# Side-chain swaps in a nanobody against glutaredoxin

A helical leucine, met by three side chains of the starting nanobody, stands out in this site on glutaredoxin from Gammaproteobacteria. The site continues across neighboring strands and loops that mix nonpolar and charged residues. All structures here are modelled, and every effect on binding is predicted from them rather than measured.

Target sequence: MRLTLFQRDHCHLCDLAYEVLVAAGVPDFDPVWIDGDAALEALYGMRIPVLRREDTAAELDWPFAADAVRQFLATS

Starting nanobody (VHH) sequence: QLQLVESGGGLVQAGGSMRLSCAASGSSRTYIMGWHRQAPGKQRELVAAIADDRTAYDDSVKGRFTISRDNTKNTVYLQMNSLKVEDTAVYYCARIDFDYGAEIYWGQGTQVTVSS

The two are predicted to dock like this:
Amino acid sequence: MRLTLFQRDHCHLCDLAYEVLVAAGVPDFDPVWIDGDAALEALYGMRIPVLRREDTAAELDWPFAADAVRQFLATS
Amino acid sequence: QLQLVESGGGLVQAGGSMRLSCAASGSSRTYIMGWHRQAPGKQRELVAAIADDRTAYDDSVKGRFTISRDNTKNTVYLQMNSLKVEDTAVYYCARIDFDYGAEIYWGQGTQVTVSS
Repeated sequence: MRLTLFQRDHCHLCDLAYEVLVAAGVPDFDPVWIDGDAALEALYGMRIPVLRREDTAAELDWPFAADAVRQFLATS
Repeated sequence: QLQLVESGGGLVQAGGSMRLSCAASGSSRTYIMGWHRQAPGKQRELVAAIADDRTAYDDSVKGRFTISRDNTKNTVYLQMNSLKVEDTAVYYCARIDFDYGAEIYWGQGTQVTVSS
């Protein structure tokens, strides 16, 4: 399963999201910084951090805890 | 090899309408599409973006332009209504893929000219 975490530099909430993903047992994800990309800023800038499943295009908005992450990943 | 093919540009009178299309060759199930424009002497700026069922627009085009996507044709559209002379620009399609990290792909652009 391929996962993307949309984030921004100097983002406390993004740092918390990393801790949540570790607690959820997520083995791997691709970090993507939205800084300086006009399309990503427009789509995600007010929502970050955002976890995206690349197999389904489903997204999980902050706030999320480890149990919400596990449920999100278990959905087919 | 991903290729973006823009079409639909041309000359239109102010107040008129025009639809731009951007077809992608190849297959990707997850991507973000957008339209950007560059007027003479200005920097390229975002017009609209679409990710699955969510859209975003520059304030200058809200209510006049609509971005949409037809996944069966791998095509994104920009419907432009109530066109103004200041909308005159080269319009570029862009695609962001996440299959192998974030990569952005650009089309070659299509000229839109709005005459008063």

Numbering is sequential along each chain and follows no antibody scheme. The leucine is target Leu43, contacted by binder Ile32 in CDR1 and by Ala49 and Ala51 in CDR2, with binder Ala56 adding a further contact beside them. In CDR3, binder Phe98 lies against target Phe6 and Val32. Every swap is in the binder, and each variant is compared with the parent, meaning the best design up to that point.

## 1. Phe98→Asn

Phe98→Asn in CDR3 is computed to be unfavorable. The parent's phenylalanine rests against target Phe6, Val32 and Glu54, while its backbone hydrogen-bonds to target Arg2. The variant has no reliable pose, so its contacts are unknown. A small polar amide is probably a poor substitute for a ring on this largely nonpolar patch.

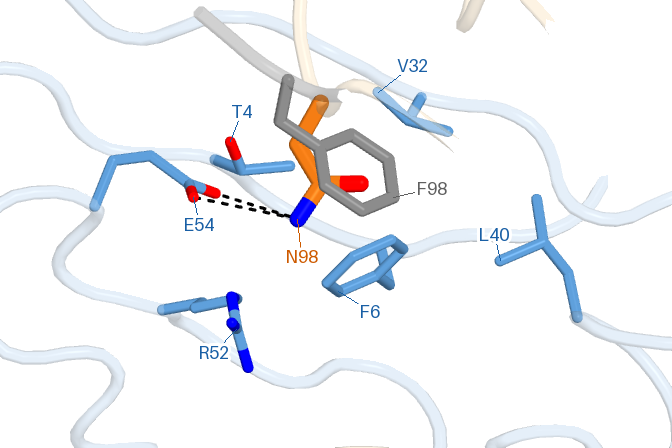
Phe98→Asn, with the old side chain in gray, the new one in orange, and target residues including Phe6, Val32 and Glu54 in blue. Dashes in these pictures mark polar contacts in a single prediction; only those that persist from model to model count as bonds in the text.

## 2. Ala49→Ile

In CDR2, Ala49→Ile is computed to be strongly unfavorable. Alanine sets its methyl group against Ala39 and Leu43 of the target helix. With isoleucine, the binder cannot be placed with confidence. The likely reason is that the helix lies too close to admit a larger, branched side chain.

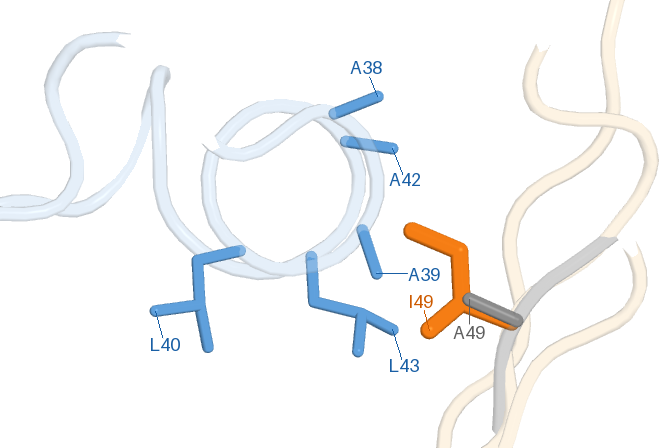
Ala49→Ile laid onto the parent's pose, near target Ala39, Ala42 and Leu43.

## 3. Arg54→Trp

The computed effect of Arg54→Trp in CDR2 is very unfavorable. The arginine forms a salt bridge with target Glu59 and lies against target Arg47, despite their shared positive charge. Tryptophan yields no dependable pose. It cannot form that salt bridge, and its bulky ring may be ill suited to these charged surroundings.

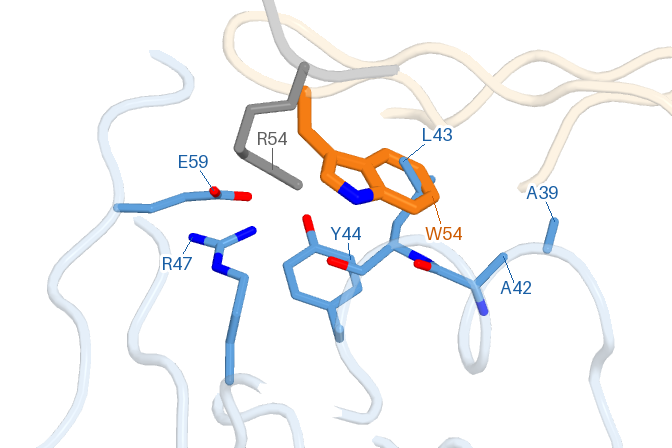
Arg54→Trp laid onto the parent's pose, near target Tyr44, Arg47 and Glu59.

## 4. Ile96→Tyr

Ile96→Tyr in CDR3 is computed to be favorable, and this variant becomes the parent. Isoleucine reaches only target Leu40. Tyrosine keeps that contact, extends to target Ala39 and Asp37, and hydrogen-bonds to the aspartate. A broad ring with a polar tip seems to suit the start of the helix, even though binder Ile32 loses contact with target Leu43.

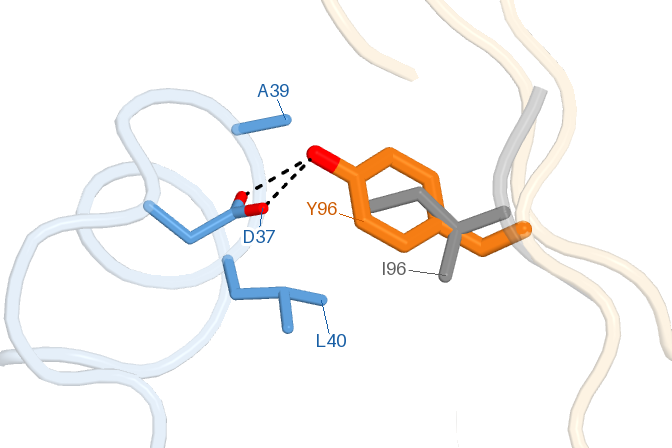
Ile96→Tyr beside target Asp37, Ala39 and Leu40.

## 5. Ala102→Ile

Ala102→Ile in CDR3 is computed to be about neutral, so the parent stays. Alanine only grazes target Val32, whereas isoleucine settles against both Val32 and Leu40. Elsewhere, binder Asp99 trades its backbone hydrogen bond to target Arg2 for a salt bridge, and binder Phe98 loses contact with target Glu54. These gains and losses may cancel.

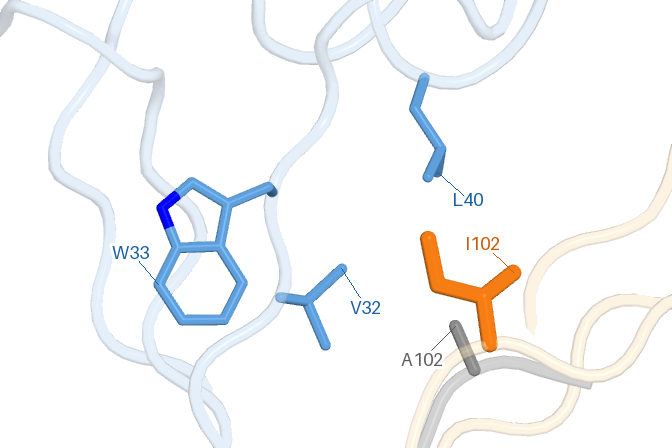
Ala102→Ile beside target Val32, Trp33 and Leu40.

## 6. Asp99→Glu

Little change is computed for Asp99→Glu in CDR3, and it is not kept. Aspartate hydrogen-bonds to target Arg2 through its backbone, while glutamate merely brushes target Arg2 and Asp30. The longer acid gains no salt bridge from its extra reach.

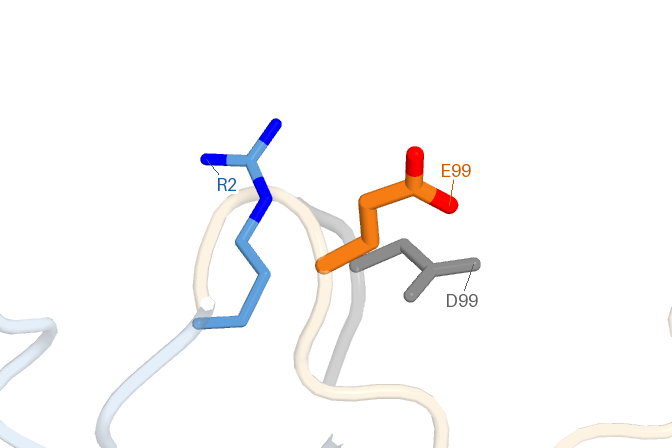
Asp99→Glu beside target Arg2.

## 7. Arg54→Leu

Arg54→Leu is computed to be markedly unfavorable. In this parent, the arginine hydrogen-bonds to target Tyr44 and the backbone of target Leu43, besides pairing with target Glu59. A leucine side chain can do none of this, and the variant's pose is uncertain. Together with the tryptophan result, this suggests that hydrophobic groups fit poorly here.

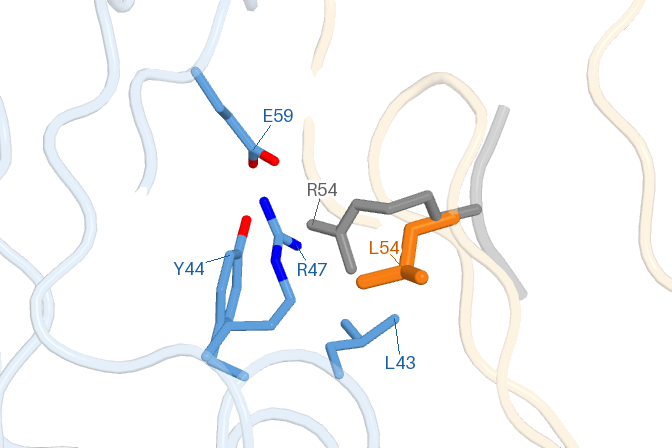
Arg54→Leu among target Leu43, Tyr44, Arg47 and Glu59.

## 8. Phe98→Ile

For Phe98→Ile, the computed outcome is strongly unfavorable. The parent's ring spans target Phe6, Val32, Leu40 and Glu54, and no trustworthy pose emerges with isoleucine. Hydrophobicity alone appears insufficient, perhaps because a short side chain that branches near the backbone cannot cover the same surface as a flat ring.

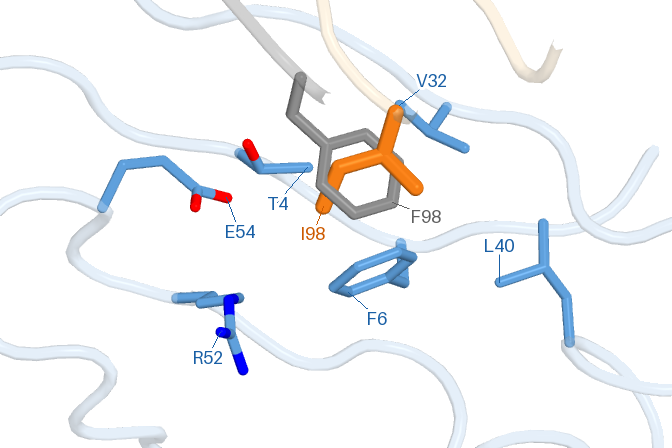
Phe98→Ile near target Phe6, Val32, Leu40 and Glu54.

## 9. Asp99→Ser

A favorable effect is computed for Asp99→Ser, which joins Tyr96 in the parent. Both aspartate and serine make the same backbone hydrogen bond to target Arg2, so the contacts do not explain the gain. The position apparently needs no negative charge, despite the nearby arginine.

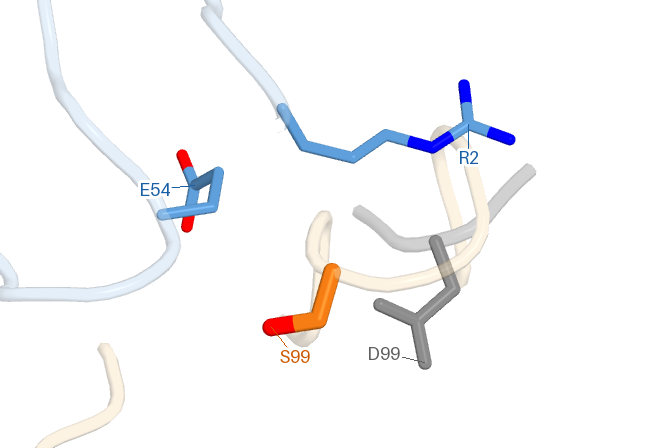
Asp99→Ser beside target Arg2 and Glu54.

## 10. Phe98→Leu

Phe98→Leu is computed to be unfavorable. Leucine still touches target Phe6 and Glu54 but misses Val32. Binder Ser99 gains a hydrogen bond to target Arg2, while binder Thr30 and Ile32 lose their respective contacts with target Ala57 and Arg52. Leucine seems to fill only part of the ring's space, and may alter how CDR1 sits.

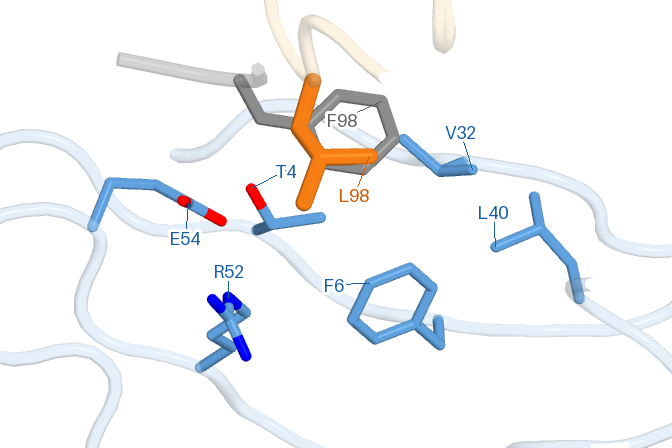
Phe98→Leu near target Phe6, Val32, Arg52 and Glu54.

## 11. Ala102→Ile

On the parent carrying Ser99, Ala102→Ile is computed to be favorable and is carried forward. Isoleucine turns a glancing touch on target Val32 into contact with Val32, Asp37 and Leu40. Binder Asp97 gains a salt bridge with target Arg2, and binder Ala56 gains contact with target Leu43.

These gains apparently outweigh the costs: binder Tyr96 loses its contacts with target Asp37 and Leu40, including the hydrogen bond, and binder Arg29 approaches the like-charged target Arg2. The same swap is neutral in variant 5, so its value appears to depend on the residue at binder position 99.

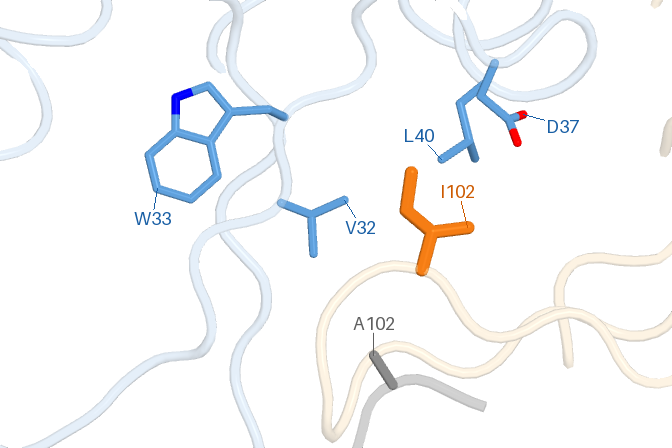
Ala102→Ile with the old binder laid onto the new pose, near target Val32, Asp37 and Leu40.

## 12. Arg54→Asp

The charge reversal Arg54→Asp is computed to be roughly neutral, and arginine stays. Arginine pairs with target Glu59 while sitting near the like-charged target Arg47. Aspartate does the opposite, pairing with Arg47 and sitting near Glu59, and it gives up the hydrogen bonds to target Leu43 and Tyr44. Either charge finds a partner, which may explain why aspartate is tolerated where leucine and tryptophan are not.

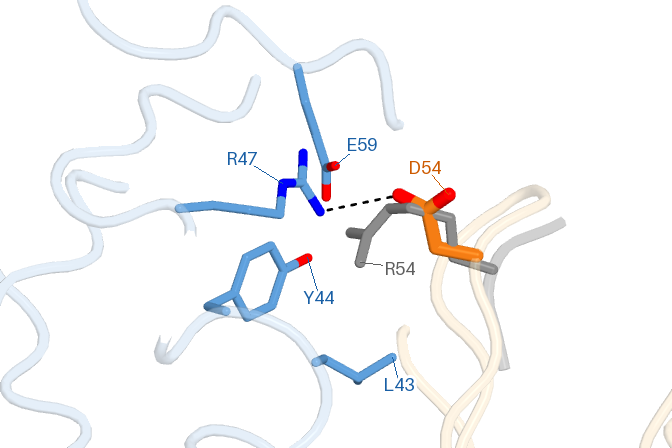
Arg54→Asp among target Leu43, Tyr44, Arg47 and Glu59.

## 13. Ile102→Tyr

Ile102→Tyr is computed to be highly unfavorable. Tyrosine keeps target Leu40 and hydrogen-bonds to target Asp37, but leaves target Val32. Binder Tyr96 regains its bond to Asp37, while binder Asp97 loses its salt bridge with target Arg2. Target Arg52 pairs with binder Asp52 and loses its contacts with binder Thr30 and Ile32. The new polar interactions do not seem to make up for what is displaced.

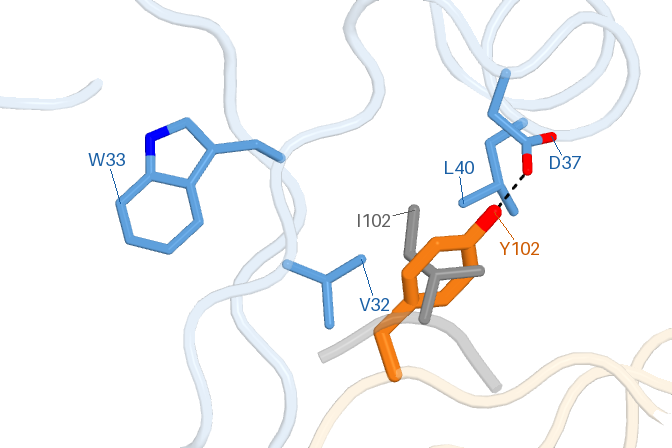
Ile102→Tyr beside target Val32, Trp33, Asp37 and Leu40.

## 14. Ile104→Glu

Further along CDR3, Ile104→Glu has a large unfavorable computed effect. Isoleucine scarcely reaches target Asp37, but glutamate puts a second negative charge near it, which is probably repulsive. Binder Asp52 again pairs with target Arg52, and binder Thr30 loses its backbone hydrogen bond to that arginine. Binder Ala56 also parts from target Leu43.

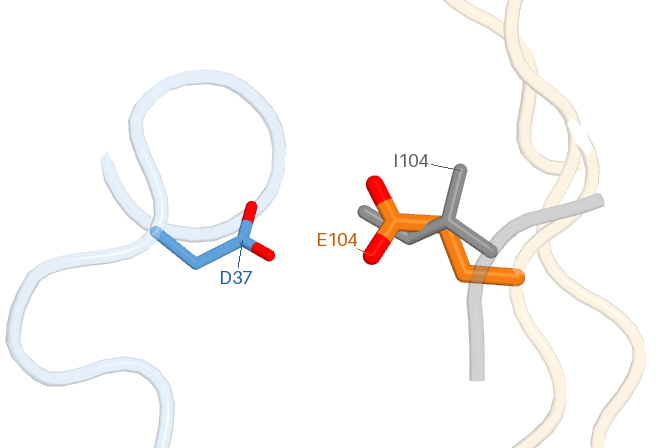
Ile104→Glu beside target Asp37.

## 15. Asp52→Gly

Asp52→Gly in CDR2 is computed to be favorable and enters the parent. Neither residue makes a steady contact with the target, so the effect is probably indirect. Binder Arg54 gains a salt bridge with target Asp61, binder Thr30 reaches target Thr56, and binder Arg29 no longer sits close to target Arg2.

In exchange, binder Ala49 loses contact with target Ala39, and binder Arg54 loses its hydrogen bond to the backbone of target Leu43. Glycine may let the loop settle differently, though removing the charge could also matter.

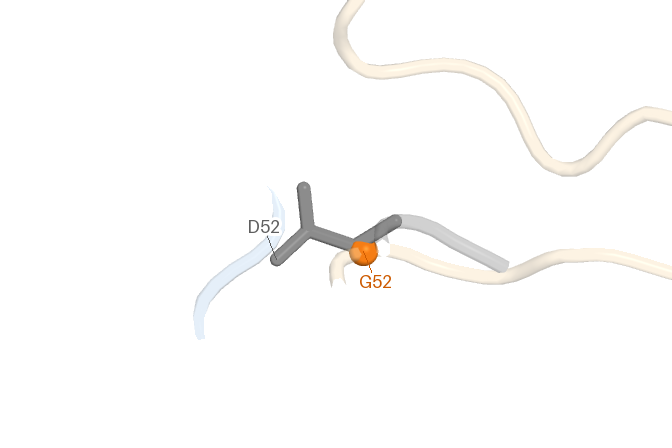
Asp52→Gly, with no target residue close enough to be drawn.

## 16. Thr30→Tyr

In CDR1, Thr30→Tyr is computed to make little difference, and threonine stays. The backbone hydrogen bond to target Arg52 survives. Tyrosine drops the hydrogen bond to the backbone of target Glu54 but spreads from target Thr56 onto Asp55 and Ala57. The wider contact plausibly offsets the lost bond.

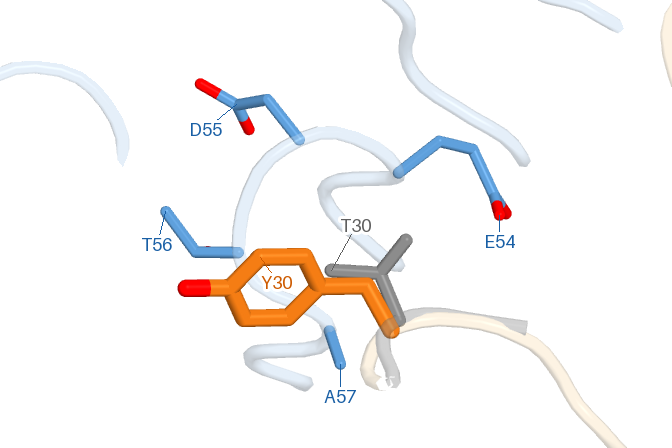
Thr30→Tyr along target Glu54, Asp55, Thr56 and Ala57.

## 17. Ile102→Leu

The computed effect of Ile102→Leu is unfavorable. In this parent, isoleucine bridges target Val32 and Leu40. Leucine keeps Leu40 but exchanges Val32 for target Asp37, and binder Thr30 loses contact with target Thr56. The two side chains are isomers, so the result points to shape: branching near the backbone seems better suited to reaching Val32.

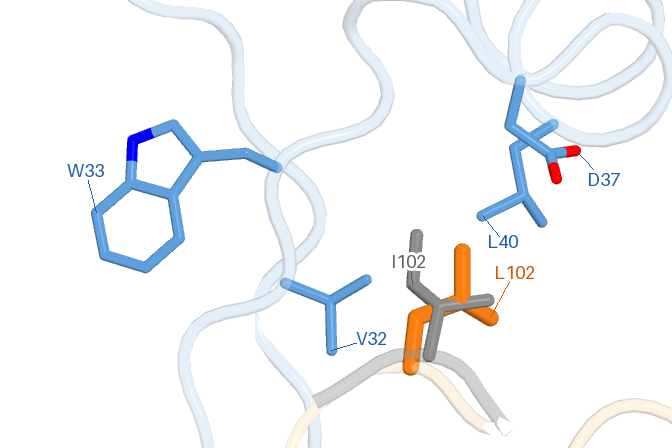
Ile102→Leu beside target Val32, Trp33, Asp37 and Leu40.

## The best design

Variant 15 is the best overall, carrying Asp52→Gly + Ile96→Tyr + Asp99→Ser + Ala102→Ile. It is computed to be far more favorable than the starting nanobody, and its interface is predicted with confidence.

Final sequence: QLQLVESGGGLVQAGGSMRLSCAASGSSRTYIMGWHRQAPGKQRELVAAIAGDRTAYDDSVKGRFTISRDNTKNTVYLQMNSLKVEDTAVYYCARYDFSYGIEIYWGQGTQVTVSS

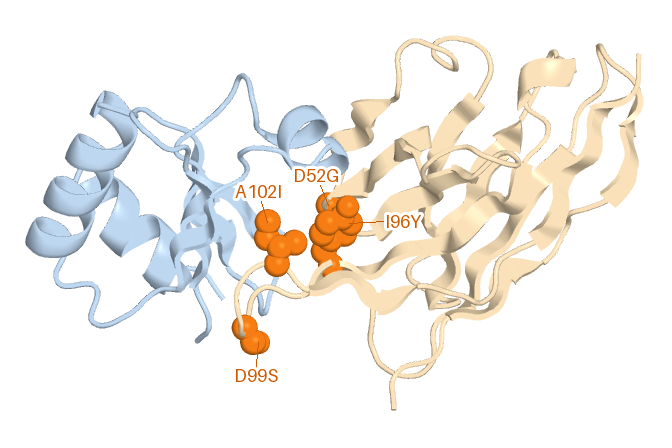
The whole final complex, with the target in pale blue, the binder in pale orange, and side chains that differ from the start as orange spheres.

## What this target wants from a binder

The predictions favor closely fitted nonpolar side chains over target Phe6, Val32 and Leu40. Binder position 98 prefers phenylalanine to asparagine, isoleucine or leucine. Position 102 does best with isoleucine, at least alongside Ser99, while leucine and tyrosine both lose target Val32. At position 96, tyrosine is favored over isoleucine and lies against target Ala39 and Leu40 in the final model.

Target Leu43 is covered by binder alanines 49, 51 and 56. Only position 49 is varied here, and the large predicted penalty for isoleucine argues for keeping it small.

Around this core, the predictions favor a charged residue of either sign at binder position 54, near target Arg47 and Glu59. Glycine at binder position 52 and serine at 99 are each preferred to aspartate, and binder Asp97 and Ser99 together engage target Arg2. Binder position 30 accepts threonine or tyrosine, both of which keep a backbone hydrogen bond to target Arg52.

On these predictions, a binder should avoid losing the ring at 98, adding bulk at 49, placing a hydrophobic side chain at 54, or bringing an acid at 104 near target Asp37.